Designing a nanobody against ribosomal protein bS16

Our target is bS16, a protein of the small ribosomal subunit, here from Campylobacterales. The site we are looking at is mostly a surface of strands and loops, bordered by a helix, where hydrophobic and charged side chains lie close together.

Here is the target sequence: MTVIRLTRMGRKKRPFYRLAVTDSRKRRDGGWIELIGHYNPMNEEKTLVVDNERLDYWLSTGAQMSDRVKKITGR

And here is the starting binder, a nanobody of 117 residues: QWQLVESGGGLVQAGGSLRLSCTASGFTSSIYYEGWYRQTAGNEREWVAFIFSHGNTVYADSVKGRFTISRDNAKNTVYLQMNSLKPEDTAVYYCAADIISGFLLSWGQGTPVTVSS

Backbone model:
Amino acid sequence: MTVIRLTRMGRKKRPFYRLAVTDSRKRRDGGWIELIGHYNPMNEEKTLVVDNERLDYWLSTGAQMSDRVKKITGR
Amino acid sequence: QWQLVESGGGLVQAGGSLRLSCTASGFTSSIYYEGWYRQTAGNEREWVAFIFSHGNTVYADSVKGRFTISRDNAKNTVYLQMNSLKPEDTAVYYCAADIISGFLLSWGQGTPVTVSS
């Protein structure tokens, strides 16, 4: 099952997130399949950079979005 | 350890063009994607354009149709071609890259761009 989620990065008090396509099947397949953007919740504009073409593609294959991804992208 | 070096900034009249360059050096990590932010005086940095590892590009609405980001993999260099420049494009432009781990926005020193009316 493919899930589009935020993976945390950045400094402790200034979180920054990658928008990542991941495989939720087991274990560890480890990291992500593809990085399609980033999200900074700490600045005034709450910067969201998204490769919408790739987001649309993964959704069309049946990928699910985490709740946070749905909220920040408005999808 | 790697670093980003920006160049190409300067003074240009409205309607003019500039091409910014960002060269990455140090080859201990993969770059996942890279692009540009800019910062005007007294404001936070705002994103401008990014190019992803698959070659897709994204642009902030304020620059769509005027700016083009591209990459020369042989030179480890990303370019920002800025056409039809407006005074509101005046800012310090920062190259940014996402590498294997750590902070997304590894930055160069910035290259100032001034667009006069």
């Amino acid at each position: 099952m493919t899930v589009i989620r935020l993976t945390r990065m950045g400094r402790k008090k200034r979180p920054f997130y990658r928008l990542a396509v991941t495989d939720s099947r087991k274990r560890r397949d480890g990291g992500w399949i593809e990085l399609i953007g980033h999200y900074n919740p700490m600045n005034e504009e709450k910067t969201l950079v998204v490769d919408n073409e790739r987001l649309d593609y993964w959704l069309s294959t049946g990928a699910q979005m985490s709740d946070r991804v749905k909220k920040i992208t408005g999808r | 350890q790697w670093q980003l070096v920006e160049s190409g900034g300067g003074l240009v009249q409205a309607g003019g063009s500039l091409r910014l360059s960002c060269t990455a050096s140090g080859f201990t990590s993969s770059i996942y994607y890279e692009g540009w932010y800019r910062q005007t005086a007294g404001n936070e940095r705002e994103w401008v354009a990014f190019i992803f590892s698959h070659g897709n590009t994204v642009y902030a609405d304020s620059v769509k149709g005027r700016f083009t980001i591209s990459r020369d993999n042989a030179k480890n260099t990303v370019y920002l071609q800025m056409n039809s420049l407006k005074p509101e494009d005046t800012a310090v432009y920062y190259c940014a890259a996402d590498i294997i781990s750590g902070f997304l926005l590894s930055w160069g020193q910035g290259t100032p761009v001034t667009v006069s009316s």

Residues are numbered sequentially along each chain, with no antibody scheme. All structures and outcomes here are computed predictions, plausible but untested by experiment. We compare each variant with the best design so far, the reference. Mutations are always in the binder, in or near its three binding loops, CDR1 to CDR3.

We begin in CDR1 with Y33→E. The tyrosine rests against target L35 and H38, and hydrogen-bonds to H38 and the backbone of G37. Compared with the reference, this mutation produces much looser predicted binding. The variant has no reliable placement on the target. Perhaps glutamate, besides giving up the ring contacts, has just the reach to put its charge somewhere unfavorable.

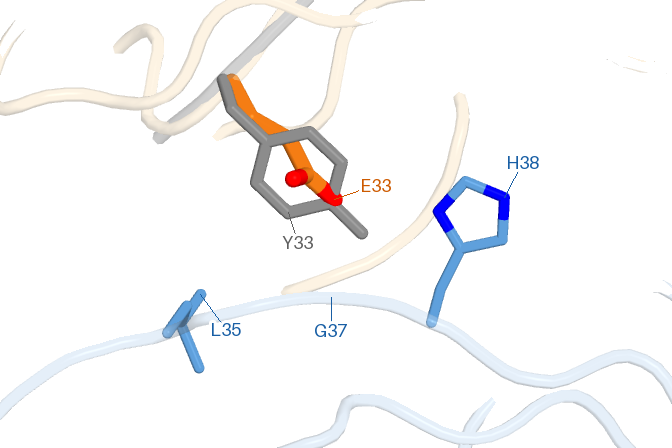
Y33→E is overlaid on the reference pose, with the old side chain in gray, the new one in orange, and target L35, G37 and H38 in blue. Throughout, dashed lines are the polar contacts of just the one model drawn; a bond that most other predictions lack is treated as absent in the text.

Next come S101→D and L105→V in CDR3. The serine has no lasting contact, while the leucine leans on target F16. Predicted affinity turns out about unchanged, so we keep the reference. Neither new residue engages the target, but binder F103 now meets target M9 and F16, which may make up for the shorter side chain at 105.

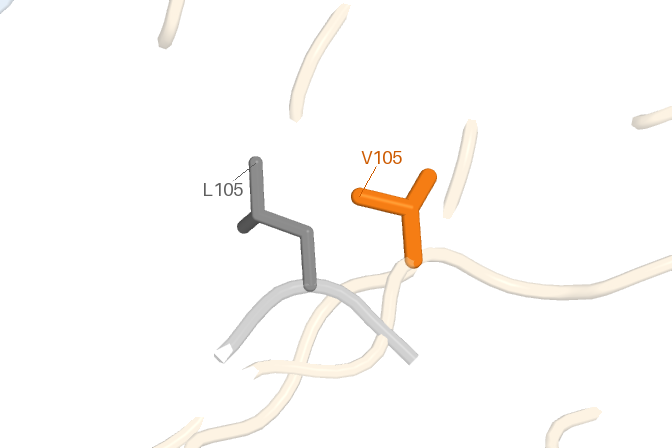
L105→V is shown with the old binder overlaid on the new pose and no target residue close enough to draw.

In CDR2, we try F52→I with V58→Y. The phenylalanine lies against target I36, G37 and D51, and the valine grazes V49, V50 and D51. With this pair, the binder is predicted to bind far less tightly. No dependable complex emerges. Losing a flat ring could be responsible, as could adding bulk at 58.

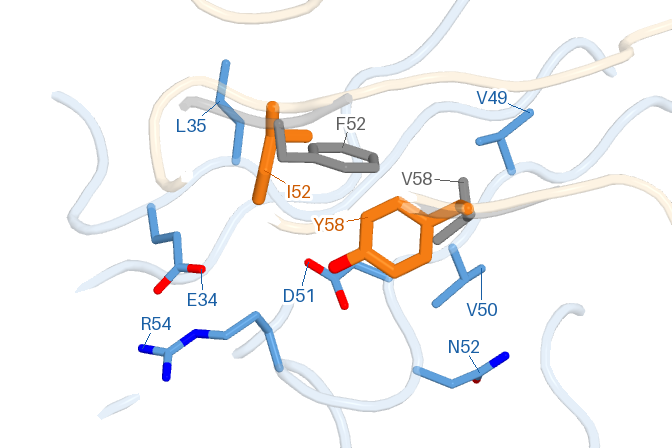
F52→I and V58→Y are overlaid on the reference pose beside target E34, L35, V49, V50, D51, N52 and R54.

Now take Y32→R in CDR1 with S101→I. The tyrosine contacts target W32 and L35, and the serine has no steady partner. With both present, the binder's hold is expected to stay about the same, and neither is kept. Arginine touches the same two residues, probably using its long hydrocarbon stem in place of the ring, while isoleucine stays clear of the target.

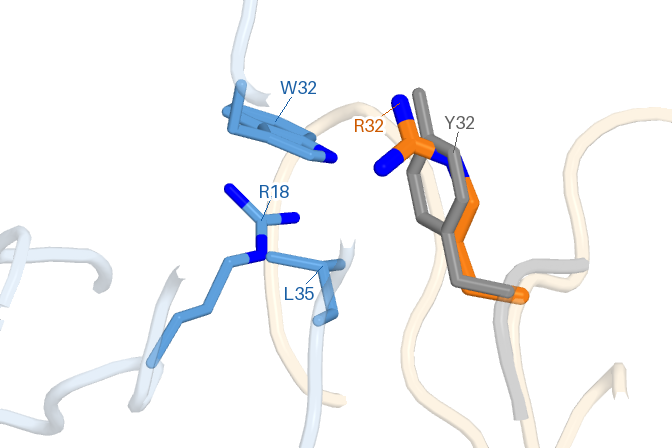
Y32→R is shown with target R18, W32 and L35.

The next variant combines Y33→W and L105→N, replacing the tyrosine beside target L35, G37 and H38 and the leucine beside target F16. Against the reference, it likely loses on binding. Its position on the target is uncertain. Tryptophan is larger and lacks the tyrosine hydroxyl, and asparagine is a poor partner for a phenyl ring, so either may contribute.

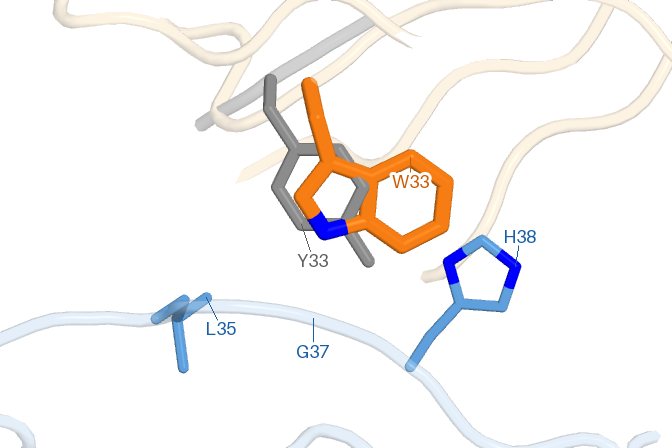
Y33→W is shown with target L35, G37 and H38.

What about Y33→D with L104→G? This removes the same tyrosine, along with a CDR3 leucine that touches target M9. The modelled grip neither tightens nor loosens appreciably, and the reference stands. Aspartate keeps a hydrogen bond to target H38, and glycine just brushes F16. A short polar residue can apparently serve at 33, although the glycine could be masking a cost.

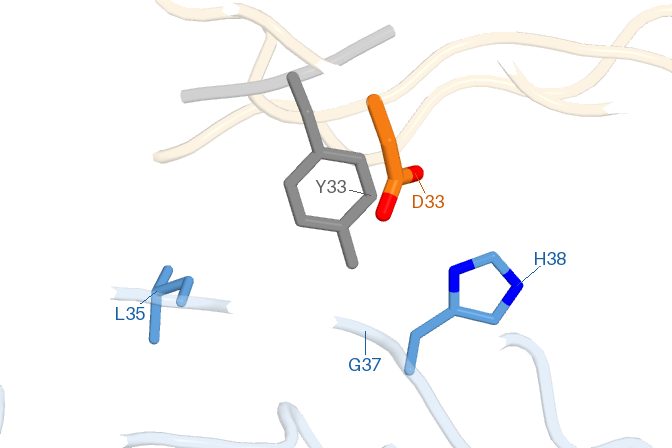
Y33→D is shown with target L35, G37 and H38.

We move to H54→S in CDR2 and F103→D in CDR3, where the old residues touch target E34 and G10 respectively. Together they produce predicted binding about equivalent to the reference, and we leave them behind. Serine hydrogen-bonds to target D51 and meets R54, while aspartate skims M9, G10 and R11. The new contacts may roughly balance the lost ones.

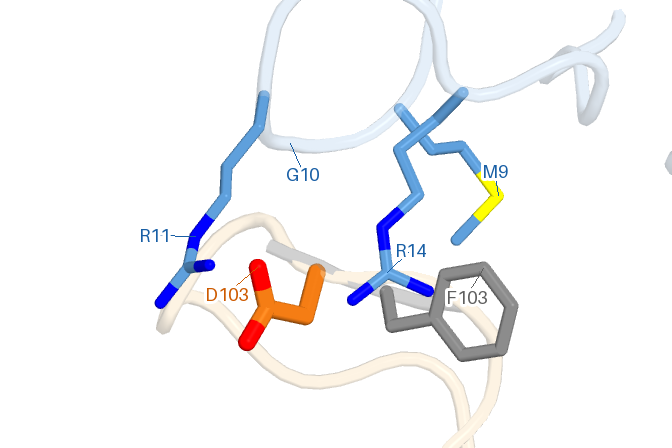
F103→D is shown with target M9, G10, R11 and R14.

Then we pair Y33→N with L104→Y, again changing the residues that face target L35, G37 and H38 on one side and M9 on the other. Computed affinity comes out much the same, so the reference stays. Asparagine hydrogen-bonds to the backbone of target L35, and the new tyrosine bonds to the backbone of R14 and rests on F16. These may compensate for the ring lost at 33.

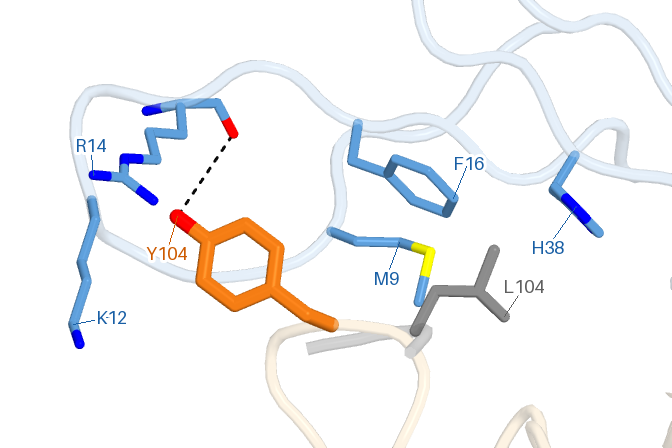
L104→Y is shown with target M9, K12, R14, F16 and H38.

Here is a single mutation in CDR2, N56→Q. The asparagine sits against target D51 and hydrogen-bonds to both D51 and E53. With glutamine, the binder appears in the model to bind much less tightly, and it cannot be placed with any certainty. The amide is the same, only one carbon farther out, which suggests that those hydrogen bonds depend on exact reach.

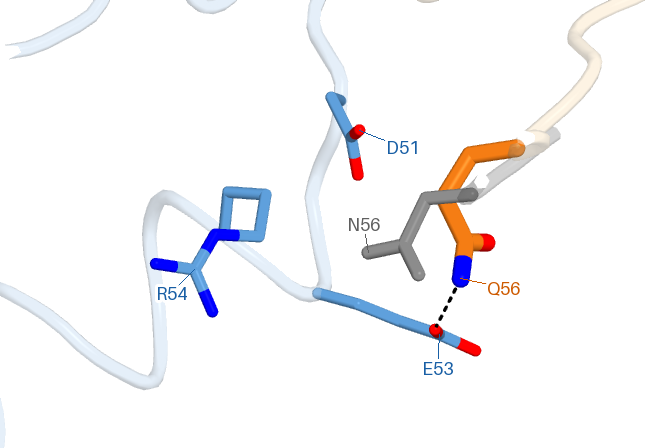
N56→Q is shown with target D51, E53 and R54.

Consider V58→T in CDR2 with D98→L in CDR3. The valine lightly touches target V49, V50 and D51, and the aspartate forms a salt bridge with target R18. With both mutations, the predicted hold tightens, and this becomes our reference. Leucine settles against target M9 and L35, while threonine stays peripheral. Binder Y32 and Y33 gain hydrogen bonds to the target backbone, although binder F52 leaves target I36 and G37. Covering hydrophobic surface may be worth more here than the salt bridge, but this pair cannot separate the two mutations.

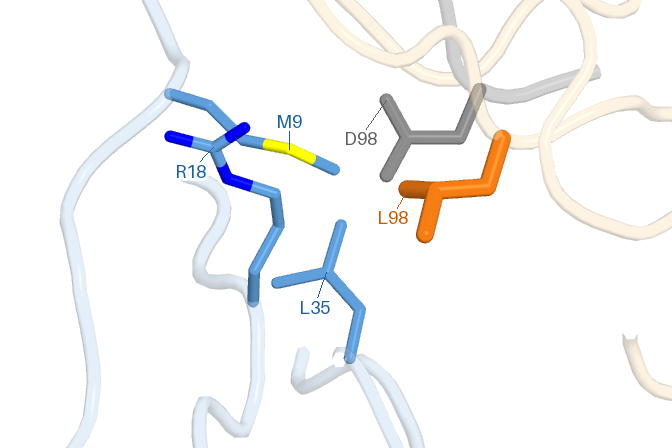
D98→L is shown with target M9, R18 and L35.

From there we try L98→F, replacing the leucine that contacts target M9 and L35. Against the new reference, it likely loses on binding by a wide margin. No convincing bound arrangement is found. Since both residues are hydrophobic, the trouble is probably shape, with a rigid ring too large for the space.

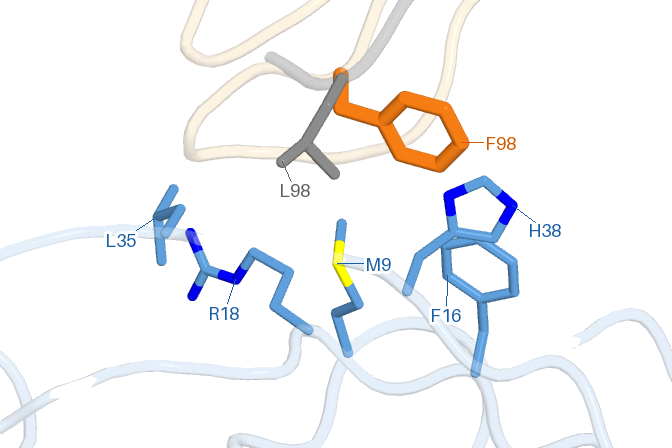
L98→F is shown with target M9, F16, R18, L35 and H38.

Next are S53→I in CDR2 and L104→G. The serine has no stable contact, and in this reference the leucine lies against target F16 and H38. The predicted grip tightens, and both mutations go forward. Isoleucine finds no steady partner, glycine only grazes target M9 and F16, and binder L98 now reaches target F16. Removing bulk may let CDR3 settle better, though an indirect effect of the isoleucine is also possible.

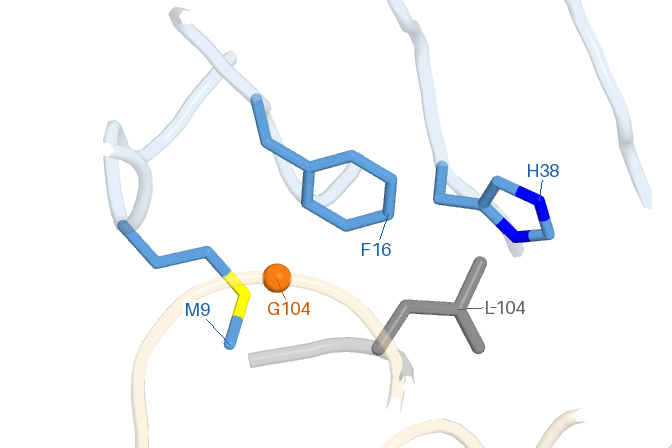
L104→G is shown with target M9, F16 and H38.

Also in CDR3, I99→T replaces a residue in only glancing contact with target M9 and R18. Compared with the reference, it produces tighter predicted binding, and we carry it forward. Threonine makes the same faint contacts, and in the framework binder E44 picks up target N43. The contacts do not really explain the gain.

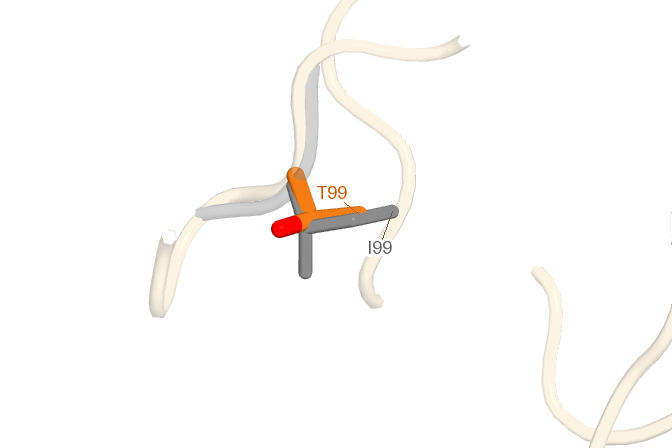
I99→T is shown with no target residue close enough to draw.

Back in CDR2, we combine F50→N and H54→R. The phenylalanine covers target H38 and V49, while the histidine now hydrogen-bonds to target E34 and touches target R54. Predicted affinity turns out far lower. Asparagine scarcely reaches V49, and the new arginine sits against the target's own R54. The binder shifts, and its Y32 and Y33 lose hydrogen bonds to the target backbone. Lost packing and charge repulsion are both plausible causes.

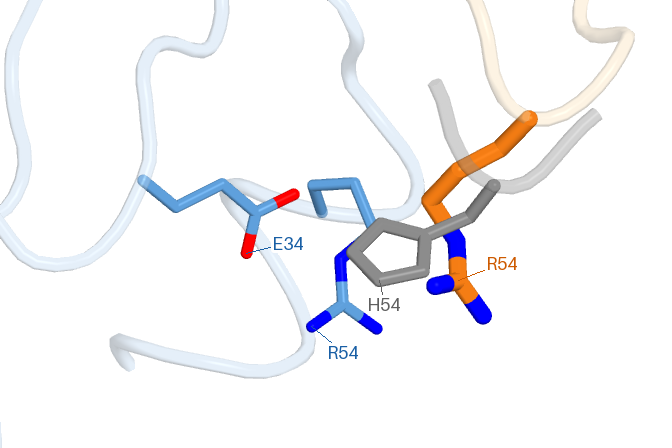
Binder H54→R is shown with target E34 and R54.

Now take L98→K with F103→S. The leucine nestles among target M9, R18 and L35, and the phenylalanine lies along target G10 and R11. With these mutations, the binder is expected to bind far less tightly, and its placement becomes unreliable. Lysine would bring a positive charge to a hydrophobic patch beside an arginine, and serine would cover less of the loop, so both may hurt.

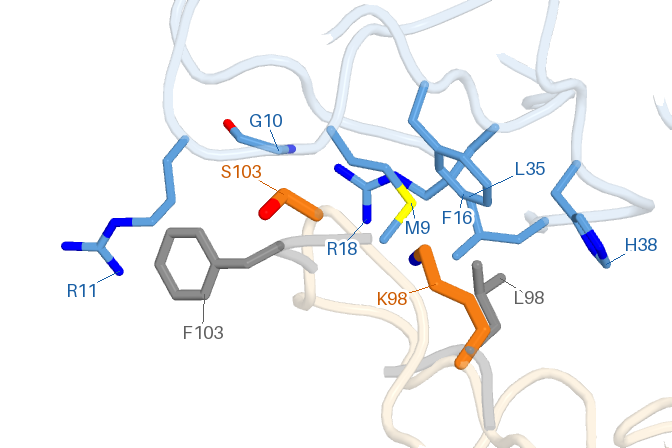
L98→K and F103→S are overlaid on the reference pose beside target M9, G10, R11, F16, R18, L35 and H38.

Another variant joins F52→K and T99→W. Here the phenylalanine rests on target V49, V50 and D51, and the threonine brushes M9 and R18. With both present, the modelled hold loosens sharply, leaving no trustworthy contacts to read. Lysine may be a poor substitute for a ring over the valines, even with D51 nearby, or tryptophan may crowd CDR3.

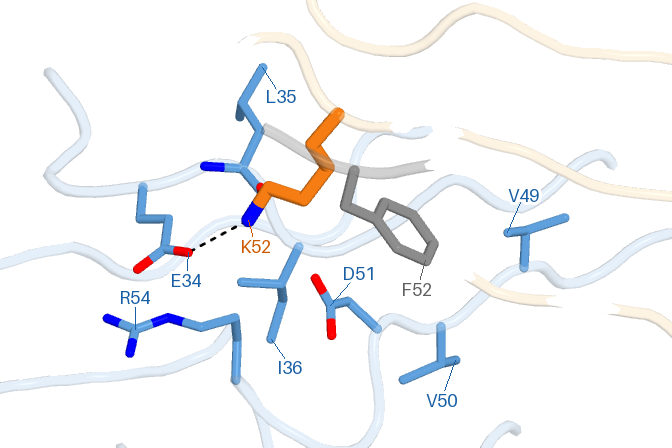
F52→K is shown with target E34, L35, I36, V49, V50, D51 and R54.

L98→D with G104→L restores two starting residues. The outgoing leucine contacts target M9, R18 and L35, and the glycine skims M9 and F16. Against the reference, this variant likely loses on binding. The salt bridge to target R18 returns, but leucine 104 finds no steady partner, and binder Y32 and Y33 lose hydrogen bonds to the target backbone. The charge pair seems not to repay what is given up.

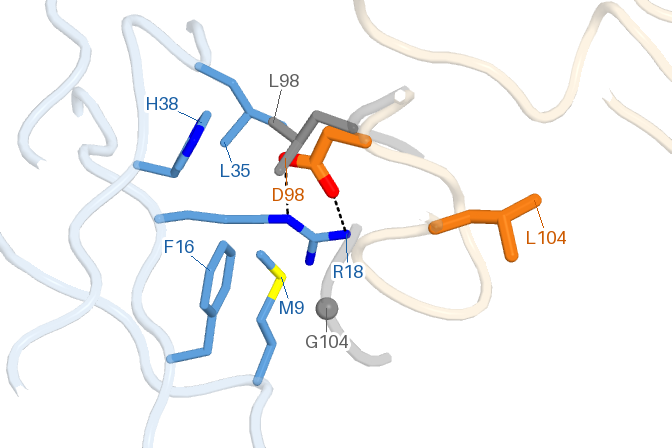
L98→D and G104→L are shown with target M9, F16, R18, L35 and H38.

L98→G, on its own, removes the side chain lying against target M9, R18 and L35. The predicted grip loosens. Glycine makes no lasting contact, and binder Y32 and Y33 again lose hydrogen bonds to the target backbone, despite new contacts from binder T99 and I100. This suggests that the leucine itself contributes, both by packing and by helping to seat CDR1.

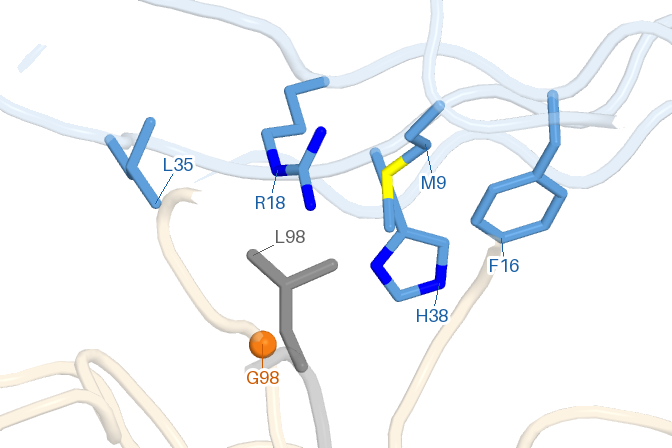
L98→G is shown with target M9, F16, R18, L35 and H38.

We turn to F50→L with I100→A. The phenylalanine contacts target H38 and V49, and the CDR3 isoleucine hydrogen-bonds through its backbone to target R18. Compared with the reference, the pair produces far looser predicted binding, with no well-defined complex. Alanine could in principle keep a backbone bond, so the lost ring is a reasonable suspect, but a change in loop shape cannot be excluded.

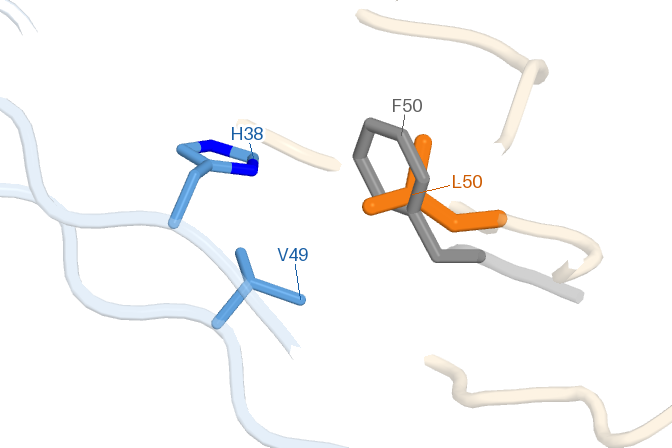
F50→L is shown with target H38 and V49.

The best design overall therefore carries S53→I, V58→T, D98→L, I99→T and L104→G. It is predicted to bind far better than the starting nanobody, and its interface is modelled with confidence.

Here is its sequence: QWQLVESGGGLVQAGGSLRLSCTASGFTSSIYYEGWYRQTAGNEREWVAFIFIHGNTTYADSVKGRFTISRDNAKNTVYLQMNSLKPEDTAVYYCAALTISGFGLSWGQGTPVTVSS

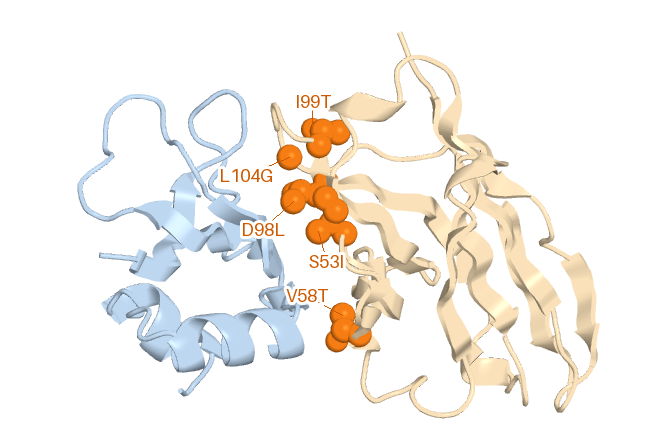
The whole final complex has the target in pale blue, the binder in pale orange, and the side chains that differ from the start as orange spheres.

So what does this target want? The predictions favor a medium-sized hydrophobic residue at binder position 98, against target M9, R18 and L35. Leucine beats both glycine and phenylalanine there, and the paired changes that put a charge in its place also fare worse. Nearby, they favor threonine at 99, and glycine at 104 when it comes with isoleucine at 53.

In CDR2, they favor keeping the short amide of N56 for target D51 and E53, and the rings of F50 and F52 around target V49, though the evidence for the rings comes only from paired mutations. In CDR1, Y32 and Y33 hydrogen-bond along the target strand from L35 to H38. Arginine at 32 and short polar residues at 33 are tolerated in the pairs tried, without a gain.

The predictions argue against glutamate at binder position 33 and a longer amide at 56 and, less certainly, against tryptophan at 33 or a positive charge facing target R54. Across this site, they favor side chains that match the available space as well as its chemistry.